# Reshaping a Nanobody's Loops Against a DUF4939 Domain

The target is a DUF4939 domain-containing protein from Cyprinoidei; the stretch used here may be one domain of a longer chain.

Target sequence: MARPASFSGEAALCSGFLLQCSLYLEMQPHLFVTDRAKVSFIISLLSGRALQWAEALWTAQSPQIHSLEGFVKHFREVFGQSTTE

The binder is a nanobody, a single antibody domain that usually meets its target through three variable loops: CDR1, CDR2 and CDR3. The framework between them holds the loops in place.

Starting nanobody: QVKLQQSGGGLVQPGGSLRLSCAASESLLGFYIVGWYRQAPGNQRELVATIFSRGRIYYADSVKGRFTISRDNAKNTVYLQMNNLEPGDTAVYYCNLNFVYLSGRAGEYWGQGTQVTVSS

Predicted complex (target, then binder):
Amino acid sequence: MARPASFSGEAALCSGFLLQCSLYLEMQPHLFVTDRAKVSFIISLLSGRALQWAEALWTAQSPQIHSLEGFVKHFREVFGQSTTE
Amino acid sequence: QVKLQQSGGGLVQPGGSLRLSCAASESLLGFYIVGWYRQAPGNQRELVATIFSRGRIYYADSVKGRFTISRDNAKNTVYLQMNNLEPGDTAVYYCNLNFVYLSGRAGEYWGQGTQVTVSS
Repeated sequence: MARPASFSGEAALCSGFLLQCSLYLEMQPHLFVTDRAKVSFIISLLSGRALQWAEALWTAQSPQIHSLEGFVKHFREVFGQSTTE
Repeated sequence: QVKLQQSGGGLVQPGGSLRLSCAASESLLGFYIVGWYRQAPGNQRELVATIFSRGRIYYADSVKGRFTISRDNAKNTVYLQMNNLEPGDTAVYYCNLNFVYLSGRAGEYWGQGTQVTVSS
């Protein structure tokens, strides 16, 4: 399965990016055993403002980097269009 | 299966230096986040240093100026150069690699741990 395209913070692309990441992770469960590994993968696809935001979470050891659900929820709050969850 | 082999720890006097190595069993290609963590007895594992996907480097305040993280892609190895070691640096050090290979394998990998002991 092809890797998702990178994401730099454009709100119109947020939902599509997260969907592609979700599909990639779900199709390869043996490679991504923990939520931390899944979050790390998503971060590896980030650039620009999105990467800067994620780096701050990582260095602060935010609880959200240990939960895929929490990370994605916060990601949508920061970069997504309003009203979507 | 990717395996991480750590080396370079040991016993050293305060003010001394050690270089930790973390070698991967397969070629590391593609985009990844690499780092070093440490855990003293009775404490949670703490982040020491990280090289992020775009090359930015982070150091914990307690080691900044004394430790240097680096990587050698040709040897599939990540290093931690530790200078001016203090008794508070005593811990088991773990490397952590988060990456995608050209083979399509991806994930988070931890080394087995390397004891570093700083005592007079």

Residues are numbered sequentially along each chain as shown, not by an antibody numbering scheme.

The structures and outcomes below are computed, not measured: each effect was inferred by comparing how a structure prediction model rated the interfaces. For the starting design, the model did not settle on a dependable placement against the target. Its contacts therefore could not be read with any trust, and early explanations have to lean on general chemistry. Each candidate was compared with the running best, which at first was this starting design.

## 1. Tyr58→Phe + Val100→Trp

This candidate carried Tyr58→Phe in the binder's CDR2 and Val100→Trp in its CDR3. It ranked worse than the running best, so Tyr58 and Val100 were both kept. The first substitution removed a hydroxyl group but preserved the aromatic ring; the second replaced a compact hydrophobic side chain with a very large aromatic one. Neither version had a trustworthy pose, so no contact could account for the result. One plausible inference is that tryptophan was too bulky for its surroundings at position 100, though the pair was judged only as a whole.

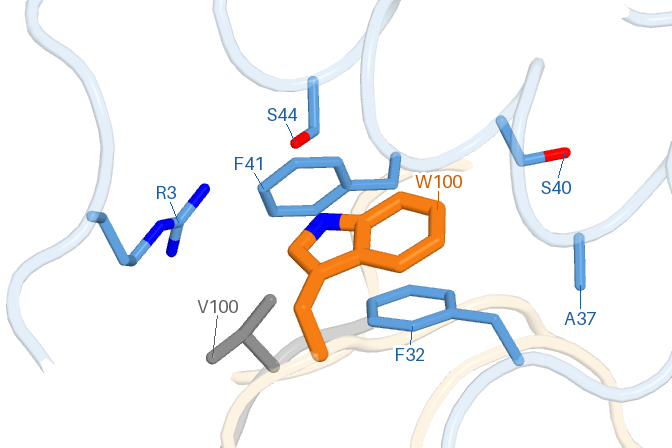
Close-up of Tyr58→Phe + Val100→Trp at position 100, with the old side chain in gray, the new one in orange and target residues, including Phe32, Phe41 and Ser44, in blue. Dashes in these pictures mark polar contacts in a single prediction; the discussion ignores those that don't recur across predictions.

## 2. Asn96→Asp + Glu108→Tyr

Two CDR3 positions changed together here, Asn96→Asp and Glu108→Tyr. The pair was predicted to bind more weakly, and the running best stayed as it was. Asparagine is polar but neutral, whereas aspartate carries a negative charge. At position 108 the exchange ran the other way, with a charged glutamate giving way to a neutral aromatic residue. The model still offered no reliable placement before or after. Loss of the negative charge at 108 may have contributed, but the two effects cannot be separated.

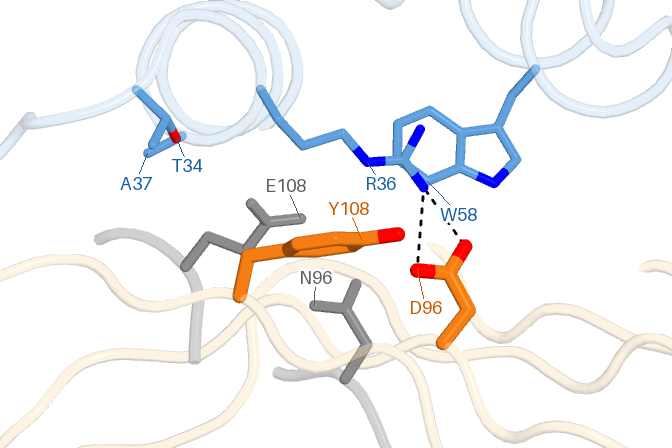
Close-up of Asn96→Asp + Glu108→Tyr, with target residues Thr34, Arg36, Ala37 and Trp58 shown.

## 3. Phe52→Asn + Gly107→Val

The next candidate combined Phe52→Asn in CDR2 with Gly107→Val in CDR3. Against the running best it ranked worse, and both original residues were retained. Phenylalanine offers a broad hydrophobic ring, while asparagine is smaller and polar. Glycine has no side chain beyond a hydrogen, so valine added bulk and reduced the backbone's freedom. With the binding pose unresolved in both versions, the interface gave no direct explanation. A reasonable inference is that losing the aromatic surface at position 52 was costly.

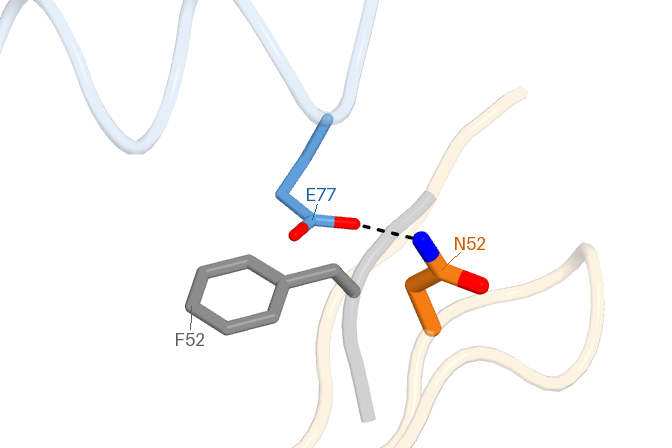
Close-up of Phe52→Asn, with the old binder laid onto the new pose and target residue Glu77 shown.

## 4. Glu108→Arg

This candidate made a single substitution, Glu108→Arg, near the end of CDR3. It was predicted to destabilize the complex, leaving Glu108 in the running best. Both side chains are long and polar, but their charges are opposite: glutamate is negative and arginine positive. Because nothing else changed, the result belongs to this position alone. The contacts remained uncertain before and after, so the likely reason, that a negative charge suits this position, was an inference from the substitution itself.

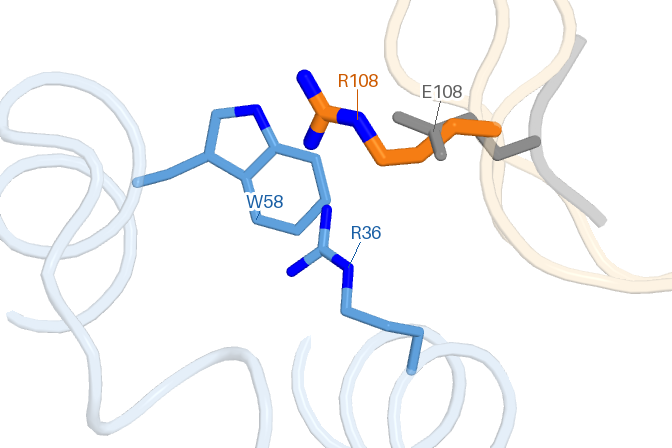
Close-up of Glu108→Arg, with the old binder laid onto the new pose and target residues Arg36 and Trp58 shown.

## 5. Thr50→Ser + Arg56→Tyr

Both substitutions in this candidate, Thr50→Ser and Arg56→Tyr, fell in CDR2. Predicted binding was weaker than for the running best, which kept threonine and arginine. Serine retained threonine's hydroxyl but lost its methyl group, a small change. Tyrosine replaced a long, positively charged side chain with a neutral aromatic one, a much larger change. No secure contacts were available on either side of the comparison. The missing positive charge at position 56 is one possible cause, but the test did not isolate it.

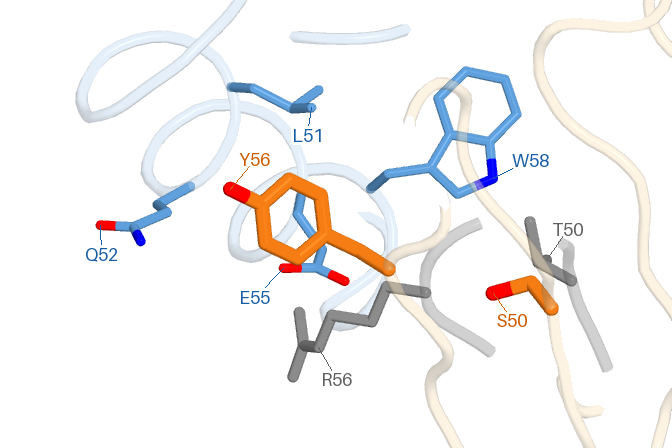
Close-up of Thr50→Ser + Arg56→Tyr, with target residues Leu51, Gln52, Glu55 and Trp58 shown.

## 6. Gly107→Leu + Glu108→Trp

Here two neighboring CDR3 residues were replaced, Gly107→Leu and Glu108→Trp. The candidate ranked worse, and neither substitution was carried forward. Together they turned a small, flexible residue beside an acidic one into a bulky hydrophobic pair. The model could not place either version firmly enough to say which contacts were involved. As at this position before, the negative charge of Glu108 was lost, which may explain part of the decline; leucine's added bulk at 107 may also have mattered.

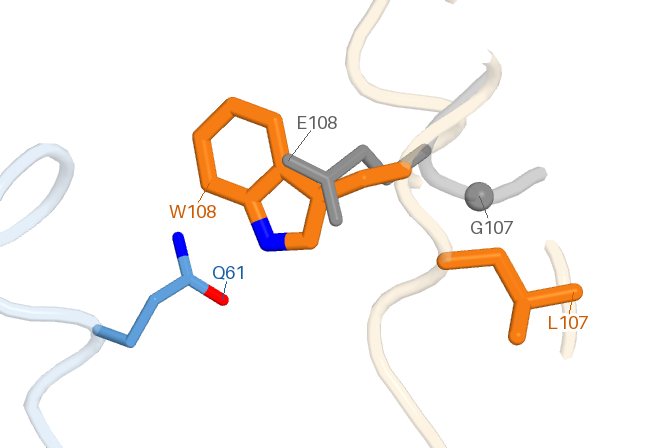
Close-up of Gly107→Leu + Glu108→Trp, with the old binder laid onto the new pose and target residue Gln61 shown.

## 7. Ser103→Gly

Ser103→Gly was tested alone, in the middle of CDR3. It ranked about level with the running best, and Ser103 was kept. The substitution removed a small polar side chain and left a more flexible backbone. No dependable contact was seen for serine or for glycine. The near-unchanged ranking suggests that the serine hydroxyl contributed little in this setting, although an uncertain pose makes that a cautious reading.

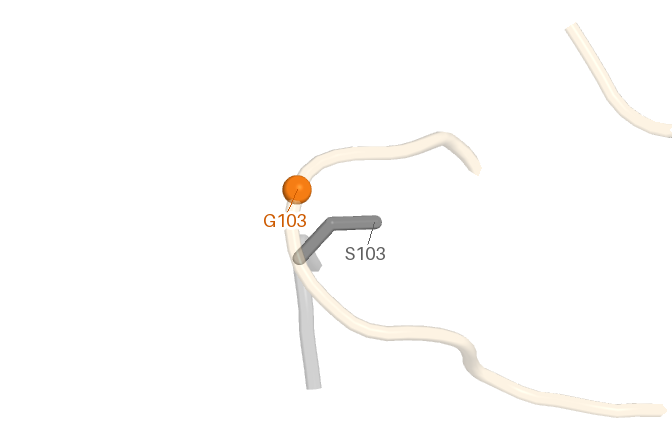
Close-up of Ser103→Gly, with the old binder laid onto the new pose and no target residue close enough to be drawn.

## 8. Phe31→Tyr + Glu108→His

This candidate paired Phe31→Tyr in CDR1 with Glu108→His in CDR3. It was predicted to bind more weakly, so the running best retained Phe31 and Glu108. Tyrosine kept the aromatic ring but added a polar hydroxyl. Histidine kept some polarity at position 108 without supplying glutamate's negative charge. The uncertain placement left the actual contacts unknown. Loss of that charge again offers a possible reason, while the separate effect of tyrosine remains unresolved.

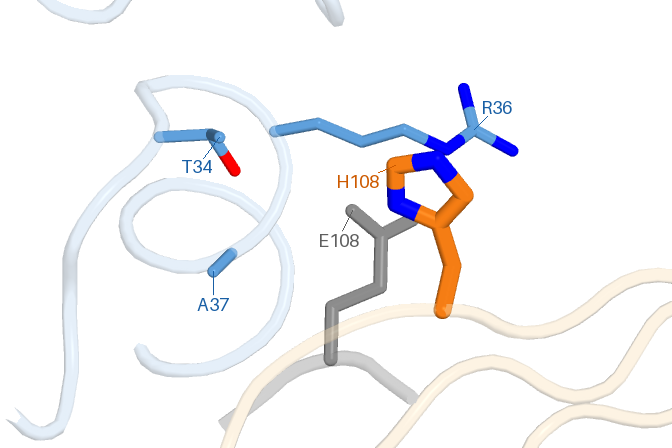
Close-up of Phe31→Tyr + Glu108→His at position 108, with target residues Thr34, Arg36 and Ala37 shown.

## 9. Arg54→Ile + Arg105→Glu

Arg54→Ile in CDR2 was joined with Arg105→Glu in CDR3. The result ranked worse than the running best, and both arginines stayed. Isoleucine is hydrophobic and its side chain cannot form hydrogen bonds; glutamate reversed the charge at position 105. The contacts of these residues could not be established before or after the change. The loss of hydrogen-bonding ability at position 54 may have hurt, but the charge reversal at 105 is an equally open explanation.

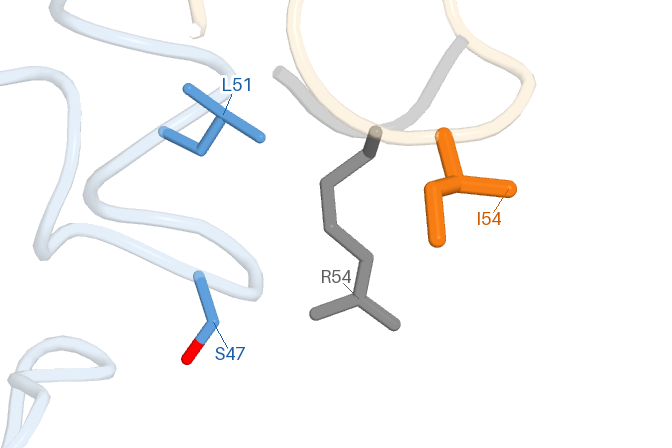
Close-up of Arg54→Ile + Arg105→Glu at position 54, with target residues Ser47 and Leu51 shown.

## 10. Arg56→Leu + Tyr58→Phe

Two CDR2 positions were altered, Arg56→Leu and Tyr58→Phe. Together they were predicted to destabilize the complex, and the running best was unchanged. Leucine gave position 56 a hydrophobic side chain in place of a positively charged one, while phenylalanine again removed the tyrosine hydroxyl. No firm pose was available to link either loss to a target residue. The result fits a need for positive charge at position 56, but does not prove it, because position 58 changed as well.

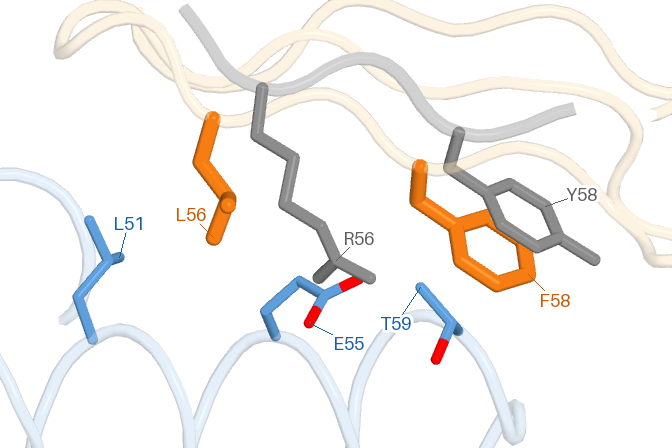
Close-up of Arg56→Leu + Tyr58→Phe, with target residues Leu51, Glu55 and Thr59 shown.

## 11. Arg54→Glu + Arg56→Tyr

This CDR2 candidate carried Arg54→Glu and Arg56→Tyr. It ranked worse, and both arginines remained in the running best. One positive charge became negative and another disappeared, shifting the loop strongly away from its original positive character. With no reliable contacts in either version, that shift can be offered only as a likely cause. The combined test could not tell which position mattered more.

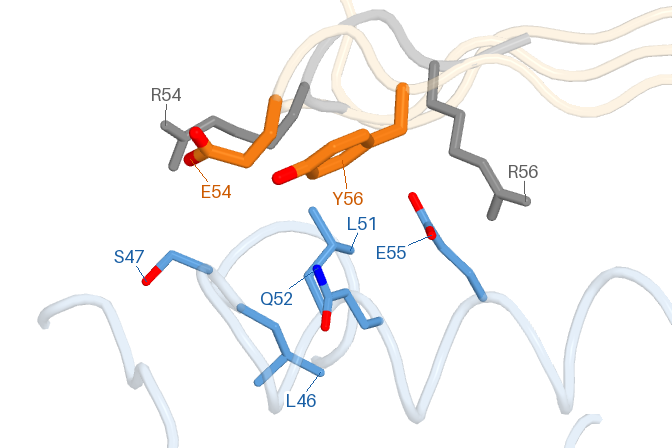
Close-up of Arg54→Glu + Arg56→Tyr, with target residues Leu46, Ser47, Leu51, Gln52 and Glu55 shown.

## 12. Phe31→Leu + Tyr58→Phe

Phe31→Leu in CDR1 was combined with Tyr58→Phe in CDR2. Predicted binding was weaker, and neither substitution entered the running best. Leucine remained hydrophobic but lacked phenylalanine's flat aromatic surface; phenylalanine at 58 lacked tyrosine's hydroxyl. Neither residue had a confidently assigned partner. Losing the aromatic ring at position 31 may have been harmful, though the companion substitution keeps that inference tentative.

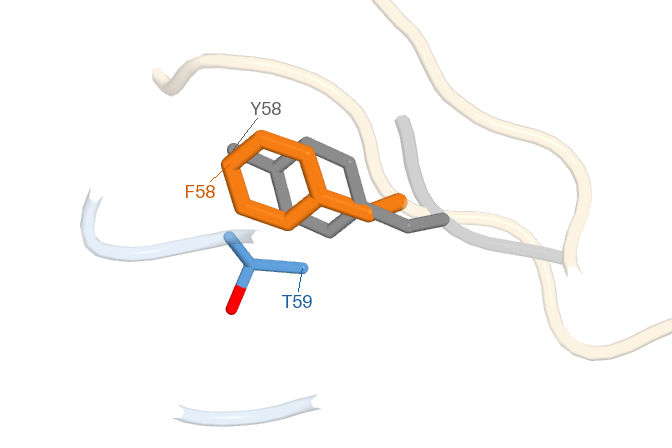
Close-up of Phe31→Leu + Tyr58→Phe at position 58, with target residue Thr59 shown.

## 13. Asn96→His + Val100→Tyr

This candidate changed two CDR3 residues, Asn96→His and Val100→Tyr. It ranked worse than the running best, which kept asparagine and valine. Histidine introduced a ring in place of a compact amide, and tyrosine was much larger than valine. The model again gave no dependable view of their contacts. Excess aromatic bulk at position 100 is a plausible reason, consistent with the earlier tryptophan result, but histidine may also have contributed.

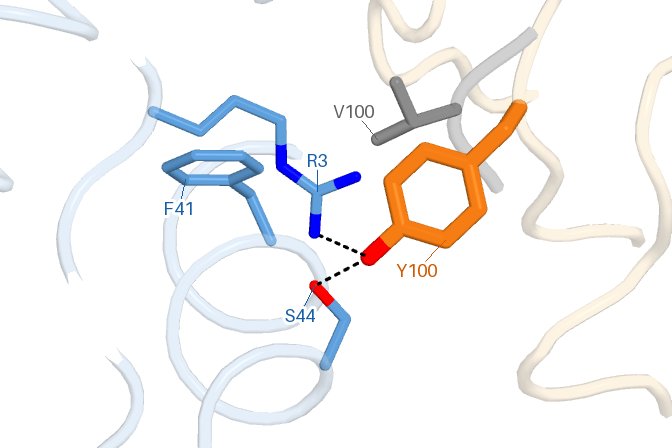
Close-up of Asn96→His + Val100→Tyr at position 100, with target residues Arg3, Phe41 and Ser44 shown.

## 14. Arg105→Trp + Ala106→Gly

At neighboring positions in CDR3, this candidate introduced Arg105→Trp and Ala106→Gly. It ranked better and became the new running best, carrying both substitutions forward. Before the change, neither residue had a contact that could be trusted. Afterward, Trp105 and Gly106 each made only slight contact with the target's Leu31. Tryptophan's large hydrophobic surface suits a leucine neighbor, so it may have helped, but such light contact does not fully explain the gain, and the pair cannot be divided into separate contributions.

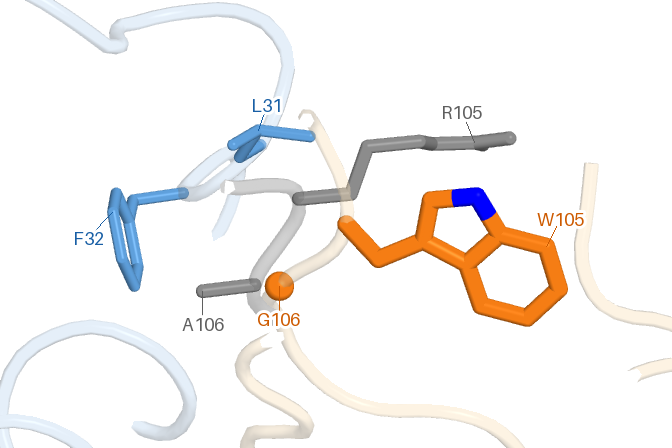
Close-up of Arg105→Trp + Ala106→Gly, with target residues Leu31 and Phe32 shown.

## 15. Leu29→Ser

The single substitution Leu29→Ser lay in CDR1. It ranked far better than the running best and was carried forward. Position 29 itself had no steady target contact, either as leucine or as serine. The visible gains were elsewhere: the binder's Val100 packed against target Phe32, and the backbone of Gly104 formed a hydrogen bond to target Tyr24.

A polar serine may be easier than leucine to accommodate away from a hydrophobic partner. That is an inference, however, and the contacts do not show how a change at position 29 led to the new ones in CDR3. The lesson is that a helpful substitution need not touch the target itself.

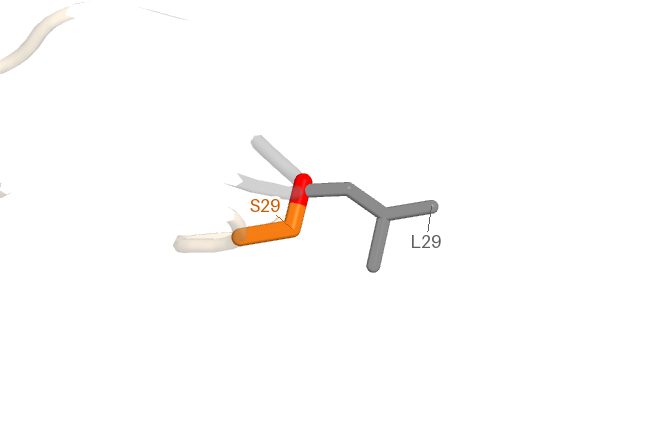
Close-up of Leu29→Ser, with no target residue close enough to be drawn.

## 16. Arg54→Ser + Tyr58→Ser

Two CDR2 side chains were shortened, by Arg54→Ser and Tyr58→Ser. The candidate ranked better and became the running best with both serines in place. Beforehand, the side chain of Arg54 hydrogen-bonded to the backbone of target Ser44 and Leu46 and packed against Leu51. Ser54 gave up those contacts and formed a hydrogen bond to target Glu55 instead.

At position 58, tyrosine and serine both packed against target Thr59. Elsewhere, the binder's Phe31 gained packing against target Ser40. Small polar side chains may simply have fitted this part of the interface better, but the two substitutions were not tested apart.

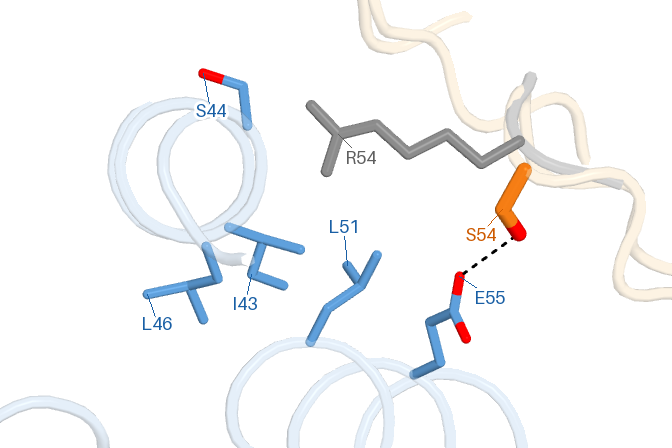
Close-up of Arg54→Ser + Tyr58→Ser at position 54, with target residues Ser44, Leu46, Leu51 and Glu55 among those shown.

## 17. Ile33→Leu + Glu108→Asn

This candidate joined Ile33→Leu in CDR1 to Glu108→Asn in CDR3. It was predicted to bind far more weakly, and the running best kept isoleucine and glutamate. In that design, Ile33 packed against target Trp58. Glu108 hydrogen-bonded to target Thr34, packed against Arg36 and formed a salt bridge with it.

After the substitutions, the model no longer placed the binder with confidence. Asparagine is polar but neutral, so it could not replace the salt bridge, a likely contributor to the loss. Leucine differs from isoleucine mainly in shape, and its share of the damage remains unknown.

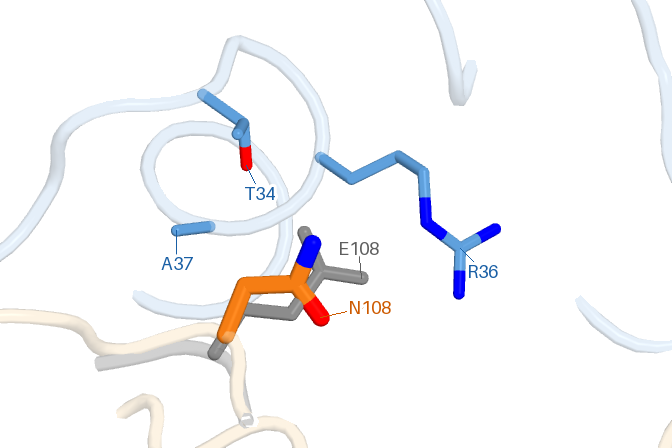
Close-up of Ile33→Leu + Glu108→Asn at position 108, with the variant laid onto the earlier design's pose and target residues Thr34, Arg36 and Ala37 shown.

## 18. Ser54→Arg + Gly106→Ala

Ser54→Arg in CDR2 and Gly106→Ala in CDR3 returned two positions to their original residues. This candidate ranked worse, so Ser54 and Gly106 remained in the running best. Arg54 lost serine's hydrogen bond to target Glu55 and regained side-chain hydrogen bonds to the backbone of Ser44 and Leu46. Ala106 gained a backbone-to-backbone hydrogen bond with target Leu31 and packed against Phe32 and Ala37, where glycine had made only light contact with Leu31 and Phe32.

Other contacts shifted too. Binder Leu47 packed against target Thr59, Val100 moved its packing from Phe32 to Ser40, and Phe31 lost its packing on Ser40. The added contacts do not explain the poorer ranking; a longer contact list is not automatically a better interface.

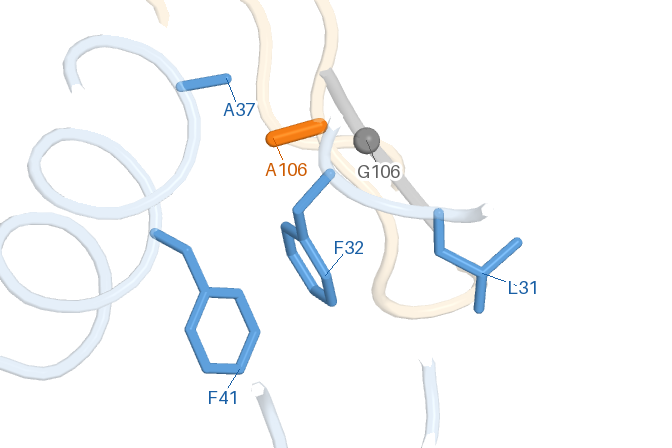
Close-up of Ser54→Arg + Gly106→Ala at position 106, with target residues Leu31, Phe32, Ala37 and Phe41 shown.

## 19. Phe99→Val + Leu102→Glu

The last candidate made two CDR3 substitutions, Phe99→Val and Leu102→Glu. It was predicted to stabilize the complex relative to the running best, and both changes were adopted. Position 99 touched target Phe32 only lightly before and after. Leu102 had made slight contact with target Arg3; with glutamate there, the residue's backbone formed a hydrogen bond to Arg3.

Glutamate's negative charge may also suit the nearby positive arginine, but the model showed no salt bridge between them. Phe31 lost its packing on target Ser40, so the gain was not a simple accumulation of contacts. Nor can it be assigned to either substitution alone.

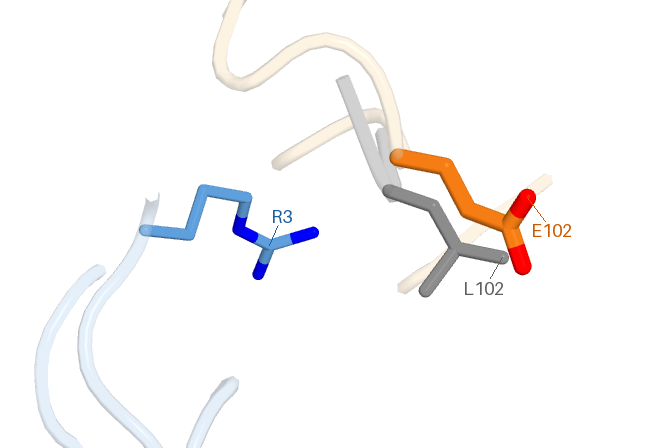
Close-up of Phe99→Val + Leu102→Glu at position 102, with target residue Arg3 shown.

## The overall best

The design from the last candidate was the overall best. It combined Leu29→Ser, Arg54→Ser, Tyr58→Ser, Phe99→Val, Leu102→Glu, Arg105→Trp and Ala106→Gly. It ranked far better than the starting nanobody, and its predicted interface was confident.

Final nanobody: QVKLQQSGGGLVQPGGSLRLSCAASESLSGFYIVGWYRQAPGNQRELVATIFSSGRISYADSVKGRFTISRDNAKNTVYLQMNNLEPGDTAVYYCNLNVVYESGWGGEYWGQGTQVTVSS

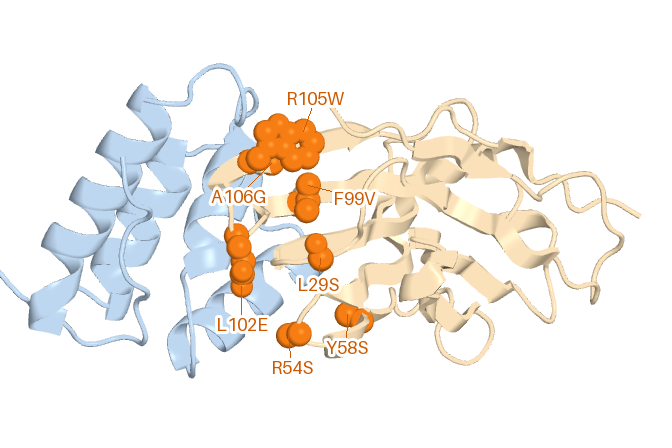
The whole final complex, with the target in pale blue, the binder in pale orange and the side chains that differ from the start shown as orange spheres.

## What this target wants from a binder

The predictions favored a mixed interface, with hydrophobic packing alongside well-placed charge. In the final model, Phe31 packed against target Ile43 and Ser44, Ile33 against Trp58, and Val100 against Phe32, Phe41 and Ser44. Phe52 packed against Glu55, Trp58 and Thr59. These positions favored their original hydrophobic residues; larger aromatics at 100 and a polar replacement at 52 appeared in poorer candidates, though always with a companion substitution.

Glu108 was the clearest charged position. It contacted target Thr34 and Arg36, and every replacement tried there accompanied a decline, including arginine tested alone. A negative side chain is therefore favored. Arg56 supplied the opposite charge, forming a salt bridge with target Glu55; tyrosine and leucine fared worse there, but only in combinations.

Neutral polar residues also had a place. Asn96 hydrogen-bonded to target Arg36, and Asn98 to Ser40. Ser54 hydrogen-bonded to Glu55, while Ser58 packed against Thr59. At 54 and 58, the predictions favored the serine pair, without separating their effects. Ser29 had clearer support because it was tested alone, even though it made no steady target contact.

In CDR3, Trp105 with Gly106, and later Val99 with Glu102, were favored as pairs. Bulky residues at Gly107 are best approached cautiously, since both attempts came in weaker candidates. For further designs, the predictions favor preserving the Glu108 and Arg56 charge partnerships, keeping position 100 compact, and judging the whole interface rather than counting contacts. Whether the final nanobody truly binds remains unknown.